A binder for this site had two kinds of chemistry to satisfy: greasy helical surfaces fringed with charges, and an exposed strand whose backbone offered hydrogen bonds. The target was a FAS1-like dehydratase domain-containing protein from Actinomycetota, and the binder a 74-residue minibinder.

Target sequence: MSTGTFETVAERGRLRFFAEVIGDADPIRTDLAAARAAGYDDLPVPPTFLMGLDAERPDGFGYLTEMGVDLRHVLHGTQAFDYHRVAVANEPLTYRSRIDDVFEKSGGALQFIVRTVEVRDAADAPVADLRSTIIERRPRSAA

Starting binder: GVVTLTIPDPDEPDEETARLPLVLRRVSSGADADKVSPRSLRVIREIDEAIDRAIEENGGSVRVEVNLFRPPRR

Co-folded model of the target and the binder:
């Protein structure tokens, strides 16, 4: 089930802040000259930043709440990264997402949602695929 | 090549770290970034480093899987 498409970019200032917060001191993350010396046209985008951009999507977590999922009870079980190339700052990126599967375990106490996000560049070539197994822990009814 | 990362104690997860998209949004947006735990920041670093190593070693497409929470089987 398709859950939408949006376009975005990774901005240099945000990439630099991200590197500072996570403690990544590699000059390639913040210094354009270092990034270019390493062969990139601009600051390379870390893979987890791509996942962060999806978390900032315009519709928020509508793909879960529209299914009646209670976000207070959601955890990520697994996260997979199928990574095809390094994106750089200011490069236009297109995010397309879908829900691939929904199933239950433990007599309905756990709902599993498998979601794929495809990240593509301006030439519609693959950058990364982000696959999540999302687990909703359903509380017992009040009866 | 598939590289698998498992955080410590996936049977009793750190709930912040297991809400990885929220952690990443806090870090990338700057709002409440100072409230993200050191454990969550280490997981982010480990994921990025594992993917970077896999790209360097294979020179092409790579897959990295991260296990954040292992639900009880019952």
């Amino acid at each position: 089930m398709s859950t939408g498409t949006f376009e975005t970019v990774a901005e240099r200032g945000r990439l630099r802040f991200f590197a500072e917060v996570i403690g990544d001191a590699d000059p390639i993350r913040t210094d354009l000259a270092a990034a270019r010396a390493a062969g990139y046209d601009d600051l390379p985008v870390p893979p987890t930043f791509l996942m962060g951009l999806d978390a900032e999507r315009p519709d928020g977590f509508g793909y879960l709440t529209e299914m009646g999922v209670d976000l207070r009870h959601v955890l990520h079980g697994t996260q997979a990264f199928d990574y095809h190339r390094v994106a750089v700052a200011n490069e236009p990126l297109t995010y397309r997402s879908r829900i691939d599967d929904v199933f239950e375990k433990s007599g309905g106490a756990l709902q599993f949602i498998v979601r794929t996000v495809e990240v593509r560049d301006a030439a519609d070539a693959p950058v990364a695929d982000l696959r999540s197994t999302i687990i909703e822990r359903r509380p017992r009814s009040a009866a | 090549g598939v590289v698998t990362l498992t955080i410590p104690d996936p049977d009793e997860p750190d709930e912040e770290t297991a809400r990885l998209p929220l952690v990443l949004r806090r870090v990338s947006s700057g709002a409440d970034a100072d409230k993200v735990s050191p454990r969550s920041l280490r997981v982010i670093r480990e994921i990025d480093e594992a993917i970077d190593r896999a790209i360097e070693e294979n020179g092409g497409s790579v897959r990295v899987e991260v296990n954040l929470f292992r639900p009880p089987r019952r």

Nothing was measured; every structure and outcome here is a computed prediction. Each mutant was built on the best design so far, called the baseline. Mutations came in threes, so explanations for any single one are inferences.

## Mutant 1

Carrying I44L/D48S/R74E, the binder was predicted to bind less well than the baseline. In its second helix, Ile44 had touched target Phe18, Ile22 and Thr48, whereas leucine reached only Ile22. Ser48 gave up aspartate's hydrogen bonds to target Thr48. New bonds from tail residue Glu74 to target Ser106 apparently could not compensate.

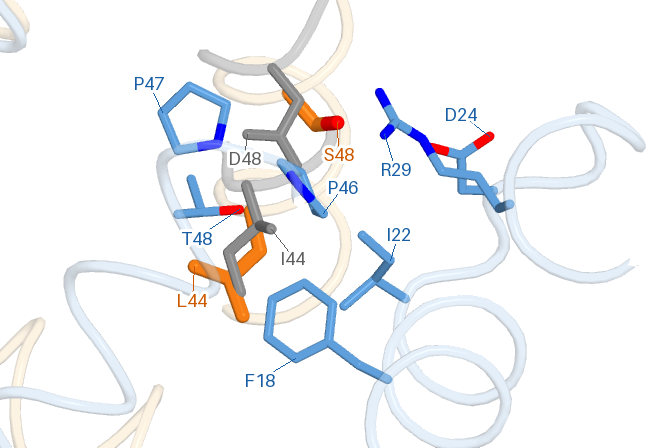
D48S and I44L near target Phe18, Ile22, Pro47 and Thr48, with old side chains gray, new ones orange and target residues blue. Throughout, dashed lines are the polar contacts of just the one model drawn; the text goes by what most predictions agree on, which may be fewer bonds.

## Mutant 2

The A18I/V27I/R63A mutant's modelled interaction lost strength against the baseline. Ile18 and Ile27 kept their predecessors' partners, adding bulk without new ones. On the binder's second strand, Ala63 forfeited arginine's salt bridge to target Asp82, one possible cost.

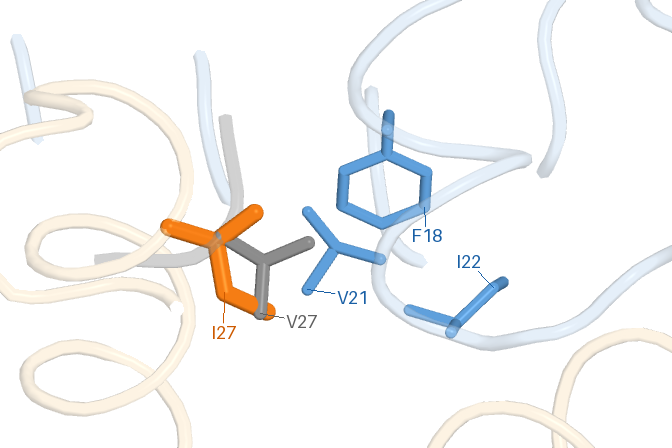
V27I beside target Phe18, Val21 and Ile22.

## Mutant 3

For E15Y/L41K/R74A, predicted affinity showed no real departure from the baseline. Loop residue Tyr15 replaced a salt bridge to target Arg137 with a hydrogen bond. Lys41 still lay against target Val21 and Ile22, as its long hydrocarbon stem allows, and bonded to the Val21 backbone. Position 74 stayed peripheral.

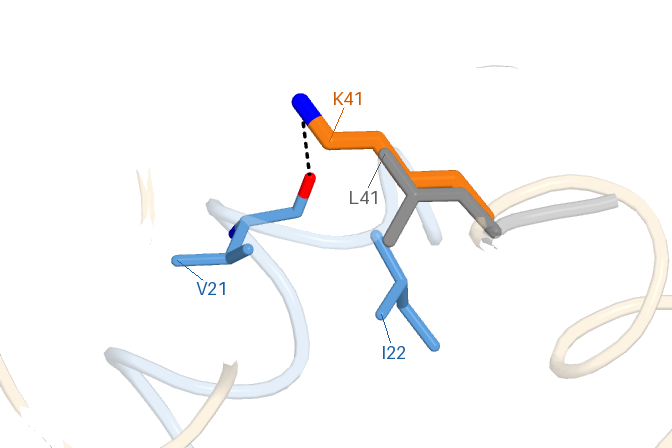
L41K beside target Val21 and Ile22.

## Mutant 4

Binding after G30F/E65M/P72W was computed to be on par with the baseline. Phe30 settled against target Phe17, but Met65 only grazed target Gln79 and Ala80, and Trp72 found no stable partner. Extra hydrophobic bulk at these margins brought no net benefit.

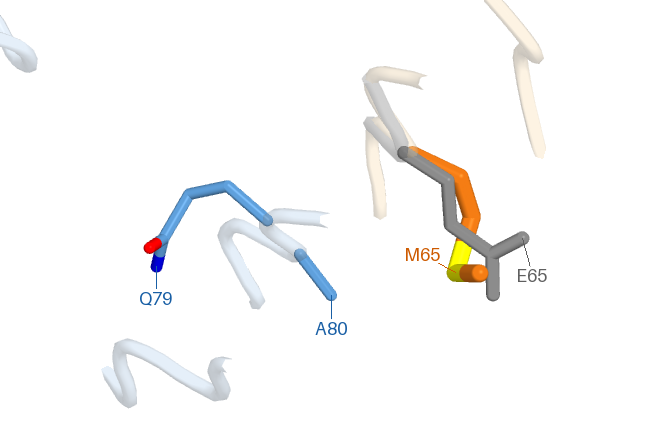
E65M near target Gln79 and Ala80.

## Mutant 5

With E15D/R25Y/V64I, predicted binding was impaired relative to the baseline. Asp15, one methylene shorter than glutamate, lost hold of target Leu75 and Arg137. Tyr25 stayed against target Ala55 and Glu56, but without a positive charge to complement the latter. Ile64 preserved the backbone pairing with target Phe81.

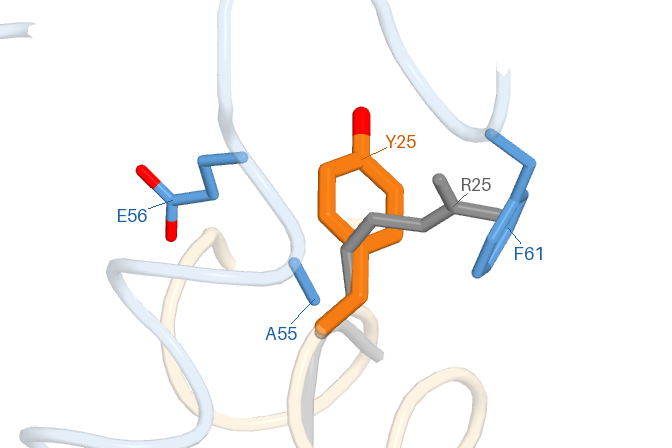
R25Y beside target Ala55, Glu56 and Phe61.

## Mutant 6

The L22A/V66N/P71W interaction was predicted to be far weaker than the baseline's. Asn66, a poorer strand former than valine, lost its backbone pairing with target Gln79. In the following loop, Trp71 exchanged proline's contact with target Phe112 for Leu110, while Ala22 still touched target Phe61. A loosened strand may explain much of the decline.

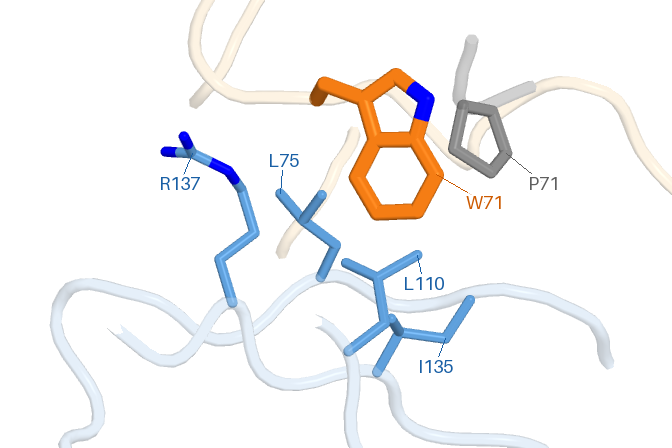
P71W, with the old binder laid onto the new pose, near target Leu75, Leu110, Ile135 and Arg137.

## Mutant 7

For R19L/D48V/V62A, computed affinity stayed near the baseline. Leu19 traded hydrogen bonds to the target backbone for packing against target Phe61, Val74 and Ile134. Val48 likewise swapped its bonds to target Thr48 for contact with target Ile22, and Ala62 kept its strand pairing. Nonpolar gains may have offset the polar losses, which included binder Glu15's salt bridge.

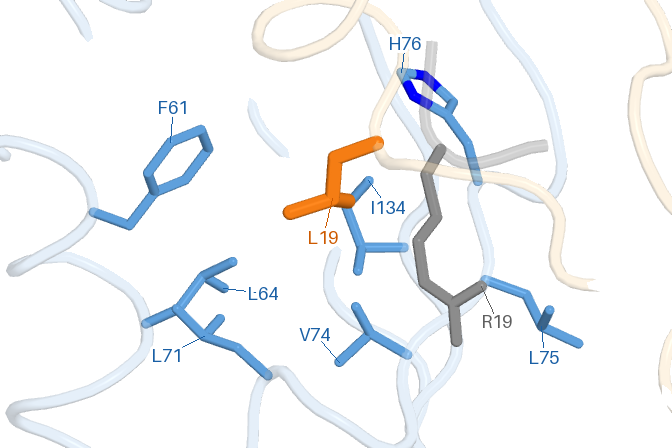
R19L among target Phe61, Val74, Leu75 and Ile134.

## Mutant 8

Binding after V27S/I44T/P71A was predicted to be far worse than the baseline's. Each smaller side chain lost a hydrophobic partner on the target: Ser27 lost Val21, Thr44 lost Phe18, and Ala71 lost Ile135. Thinning the nonpolar packing in three places probably accounted for the drop.

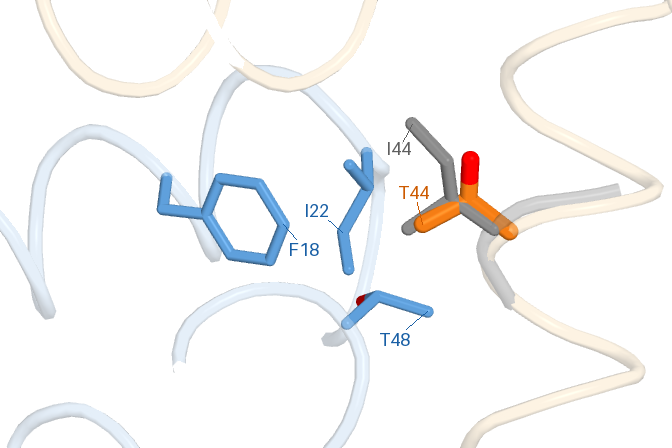
I44T beside target Phe18, Ile22 and Thr48.

## Mutant 9

Carrying A33V/N67T/F69Y, the binder improved on the baseline in predicted binding. Val33 offered more nonpolar surface to target Phe17 and Val21. Thr67, whose branching suits a strand, packed against target Thr78, which asparagine had only brushed. Tyr69 kept phenylalanine's contacts with target Leu75 and Ile135 and also reached Arg137. None could be credited alone, and all three entered the new baseline.

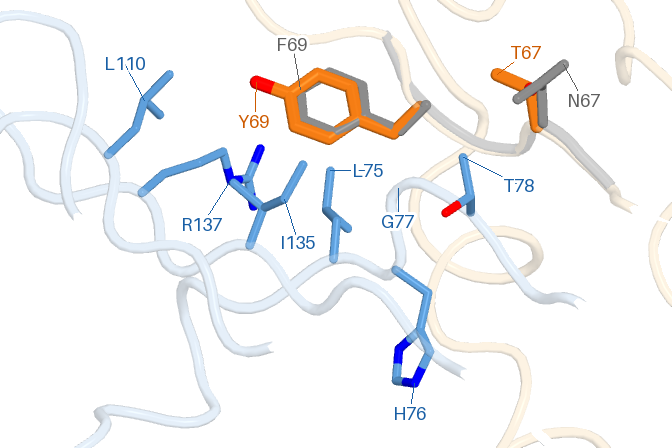
F69Y and N67T near target Leu75, Thr78, Ile135 and Arg137.

## Mutant 10

The P21L/I55L/Y69F mutant's computed interaction lost strength against this baseline. Leu21 and Leu55 kept the same partners, although the first helix lost a rigid proline near its start. Removing the hydroxyl at position 69 ended the contact with target Arg137, consistent with a useful role for tyrosine.

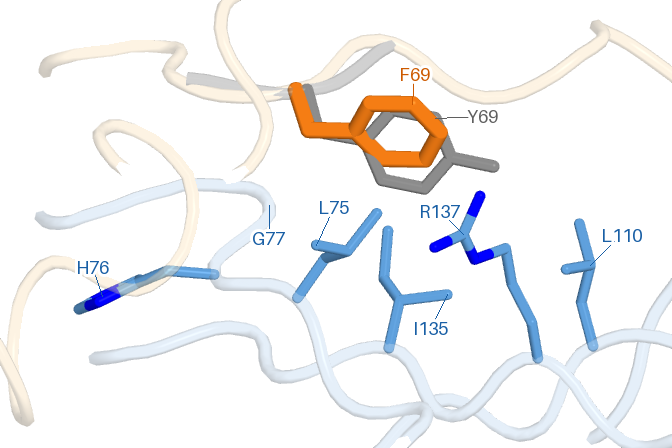
Y69F near target Leu75, Ile135 and Arg137.

## Mutant 11

For V27F/V33L/Y69L, predicted affinity declined steeply from the baseline. Without an aromatic ring, Leu69 lost target Ile135 and Arg137, and Leu33 lost target Val21. Phe27 additionally reached target Ile22, but its bulk may have shifted the first helix, whose other contacts rearranged.

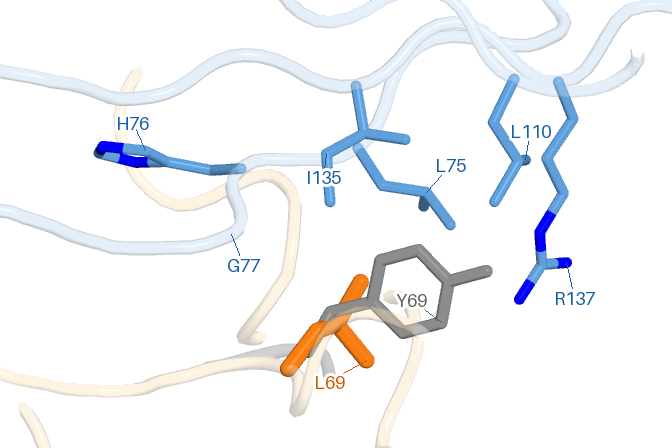
Y69L near target Leu75, Ile135 and Arg137.

## Mutant 12

Modelled binding after R25F/V64W/V66Y was far worse than the baseline's. Phe25 still met target Ala55 and Glu56, and Trp64 and Tyr66 retained backbone pairing with target Phe81 and Gln79. These contacts did not explain the loss. Large rings may have crowded the binder's own packing, since its first helix shed contacts elsewhere.

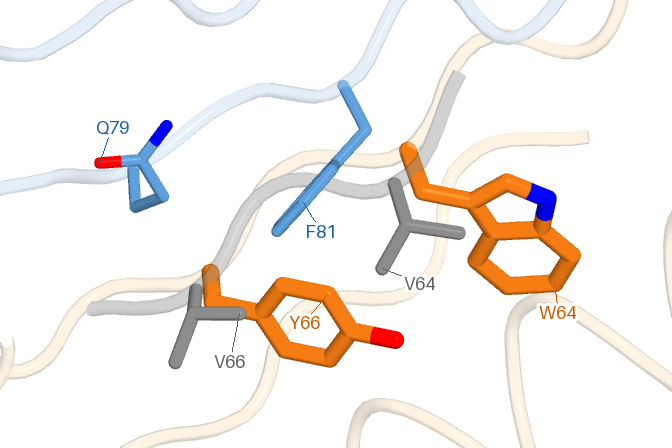
V66Y and V64W beside target Gln79 and Phe81.

## Mutant 13

With A18G/P21F/S61T, the binder was expected to bind less well than the baseline. Gly18 kept its backbone bond to target His76 but had no side chain for target Leu75. Phe21 left target Met51 for Val74 and Ile134, while Thr61 behaved like serine. Binder Glu15 also lost its contacts, suggesting a disturbed loop.

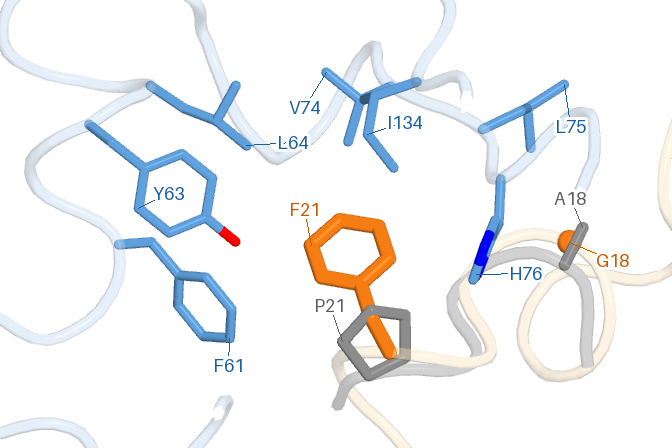
P21F and A18G near target Phe61, Val74, Leu75, His76 and Ile134.

## Mutant 14

The L24Q/I47L/V66R interaction was computed to be much weaker than the baseline's. Leu24 had nestled among target Phe18, Thr48 and Met51. Glutamine bonded to the Thr48 backbone but lost Phe18, placing a polar group on a greasy patch. Leu47 kept its partners and Arg66 its backbone pairing, though a charge there may also have been costly.

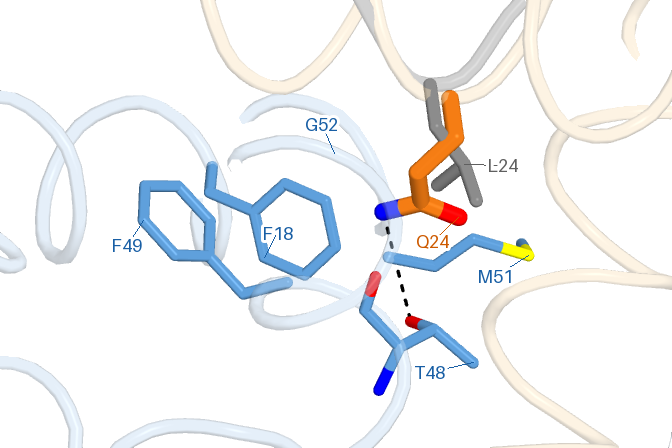
L24Q among target Phe18, Thr48, Met51 and Gly52.

## Mutant 15

For L20F/V62A/L68F, predicted affinity improved over the baseline. Phe20 lay against target Met51 and Phe68 against target His76, as the leucines had, and Ala62 still paired with target Tyr83. Unchanged partners left the cause uncertain, but aromatic faces can pack well against methionine sulfur and histidine rings. All three mutations were carried into the new baseline.

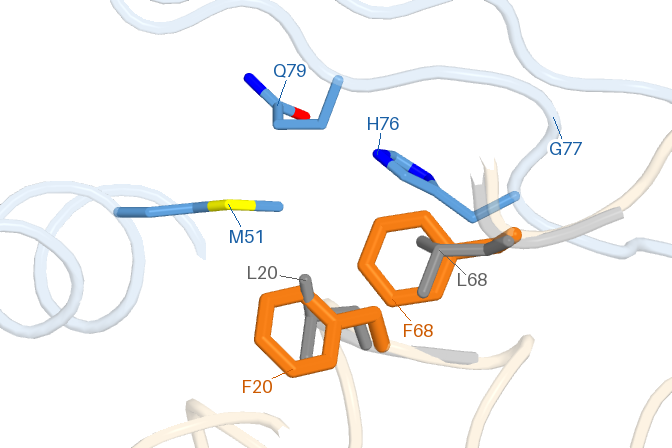
L68F and L20F near target Met51, His76, Gly77 and Gln79.

## Mutant 16

Binding after R25L/Y69E/P71R was predicted to fall far below the baseline. Glu69 and Arg71 both lost all stable contact, vacating target Leu75, Leu110, Phe112 and Ile135. Charges apparently suited this hydrophobic patch poorly, even glutamate with target Arg137 nearby. Leu25 also lost target Phe61.

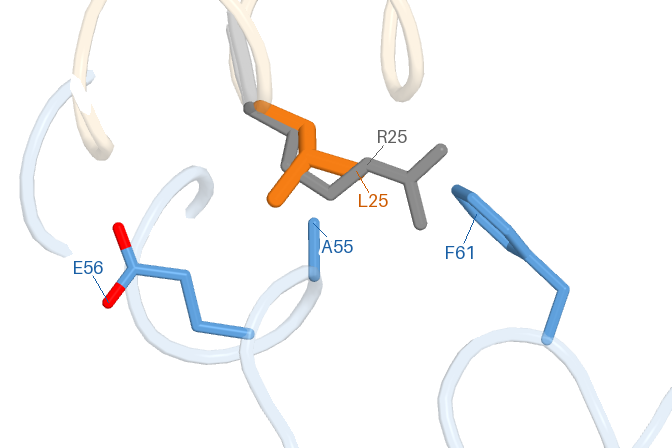
R25L beside target Ala55, Glu56 and Phe61.

## Mutant 17

Carrying L41F/R45E/V64A, the binder was essentially unchanged from the baseline in predicted binding. Phe41 added contact with target Ile22, whereas Glu45 gave up arginine's packing and put a like charge near target Asp24. These effects may have cancelled. Ala64 maintained the pairing with target Phe81.

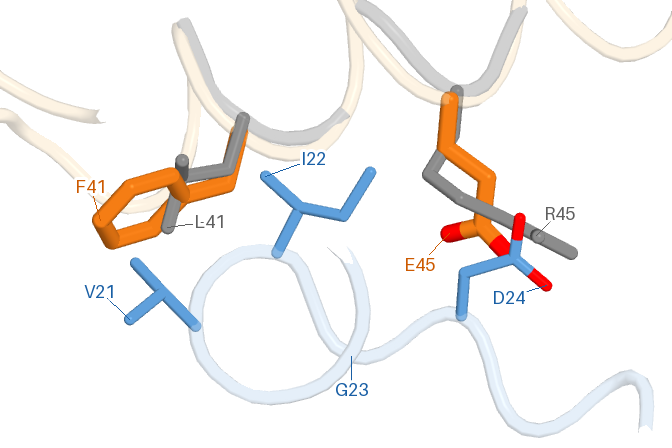
R45E and L41F near target Val21, Ile22, Gly23 and Asp24.

## The resulting design

The best design overall was mutant 15, carrying L20F/A33V/V62A/N67T/L68F/F69Y. It was predicted to bind far better than the starting binder, with a confidently modelled interface.

Final binder: GVVTLTIPDPDEPDEETARFPLVLRRVSSGADVDKVSPRSLRVIREIDEAIDRAIEENGGSARVEVTFYRPPRR

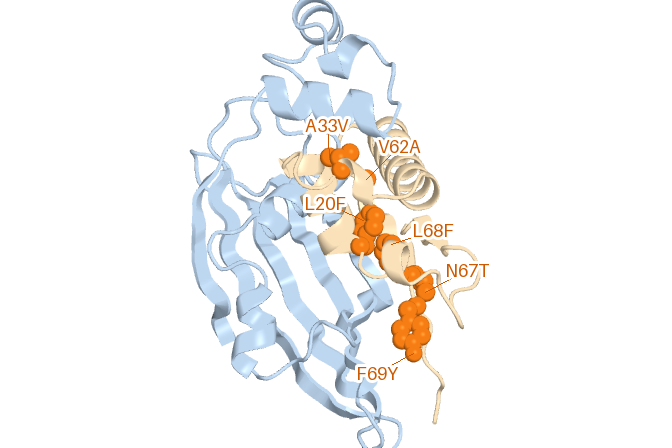
The final complex, with the target pale blue, the binder pale orange and side chains differing from the start as orange spheres.

## What this target wants

Although no mutation was tested alone, the predictions favored hydrophobic side chains of fitting size on the target's helices. Binder Leu24, Val27, Val33 and Ile44 covered the patch around target Phe18 and Val21, while Phe20 and Pro21 met target Met51. Around them, binder Arg25 lay beside target Glu56, and Asp48 hydrogen-bonded to target Thr48.

Along the target's strand, the predictions favored backbone pairing through small residues at binder positions 62 and 64 and valine at 66, followed by Thr67. Beyond these, binder Phe68 faced target His76, Tyr69 spanned target Leu75, Ile135 and Arg137, and Pro71 sat on the nonpolar patch around target Phe112.

Binder positions 15, 19, 41 and 74 accepted some quite different chemistry. The changes to avoid were those accompanying the largest predicted losses: polar residues at 24, 27 or 44, bulk at 27 or 64, replacement of Val66 or Pro71, and removal of the aromatic ring at 69.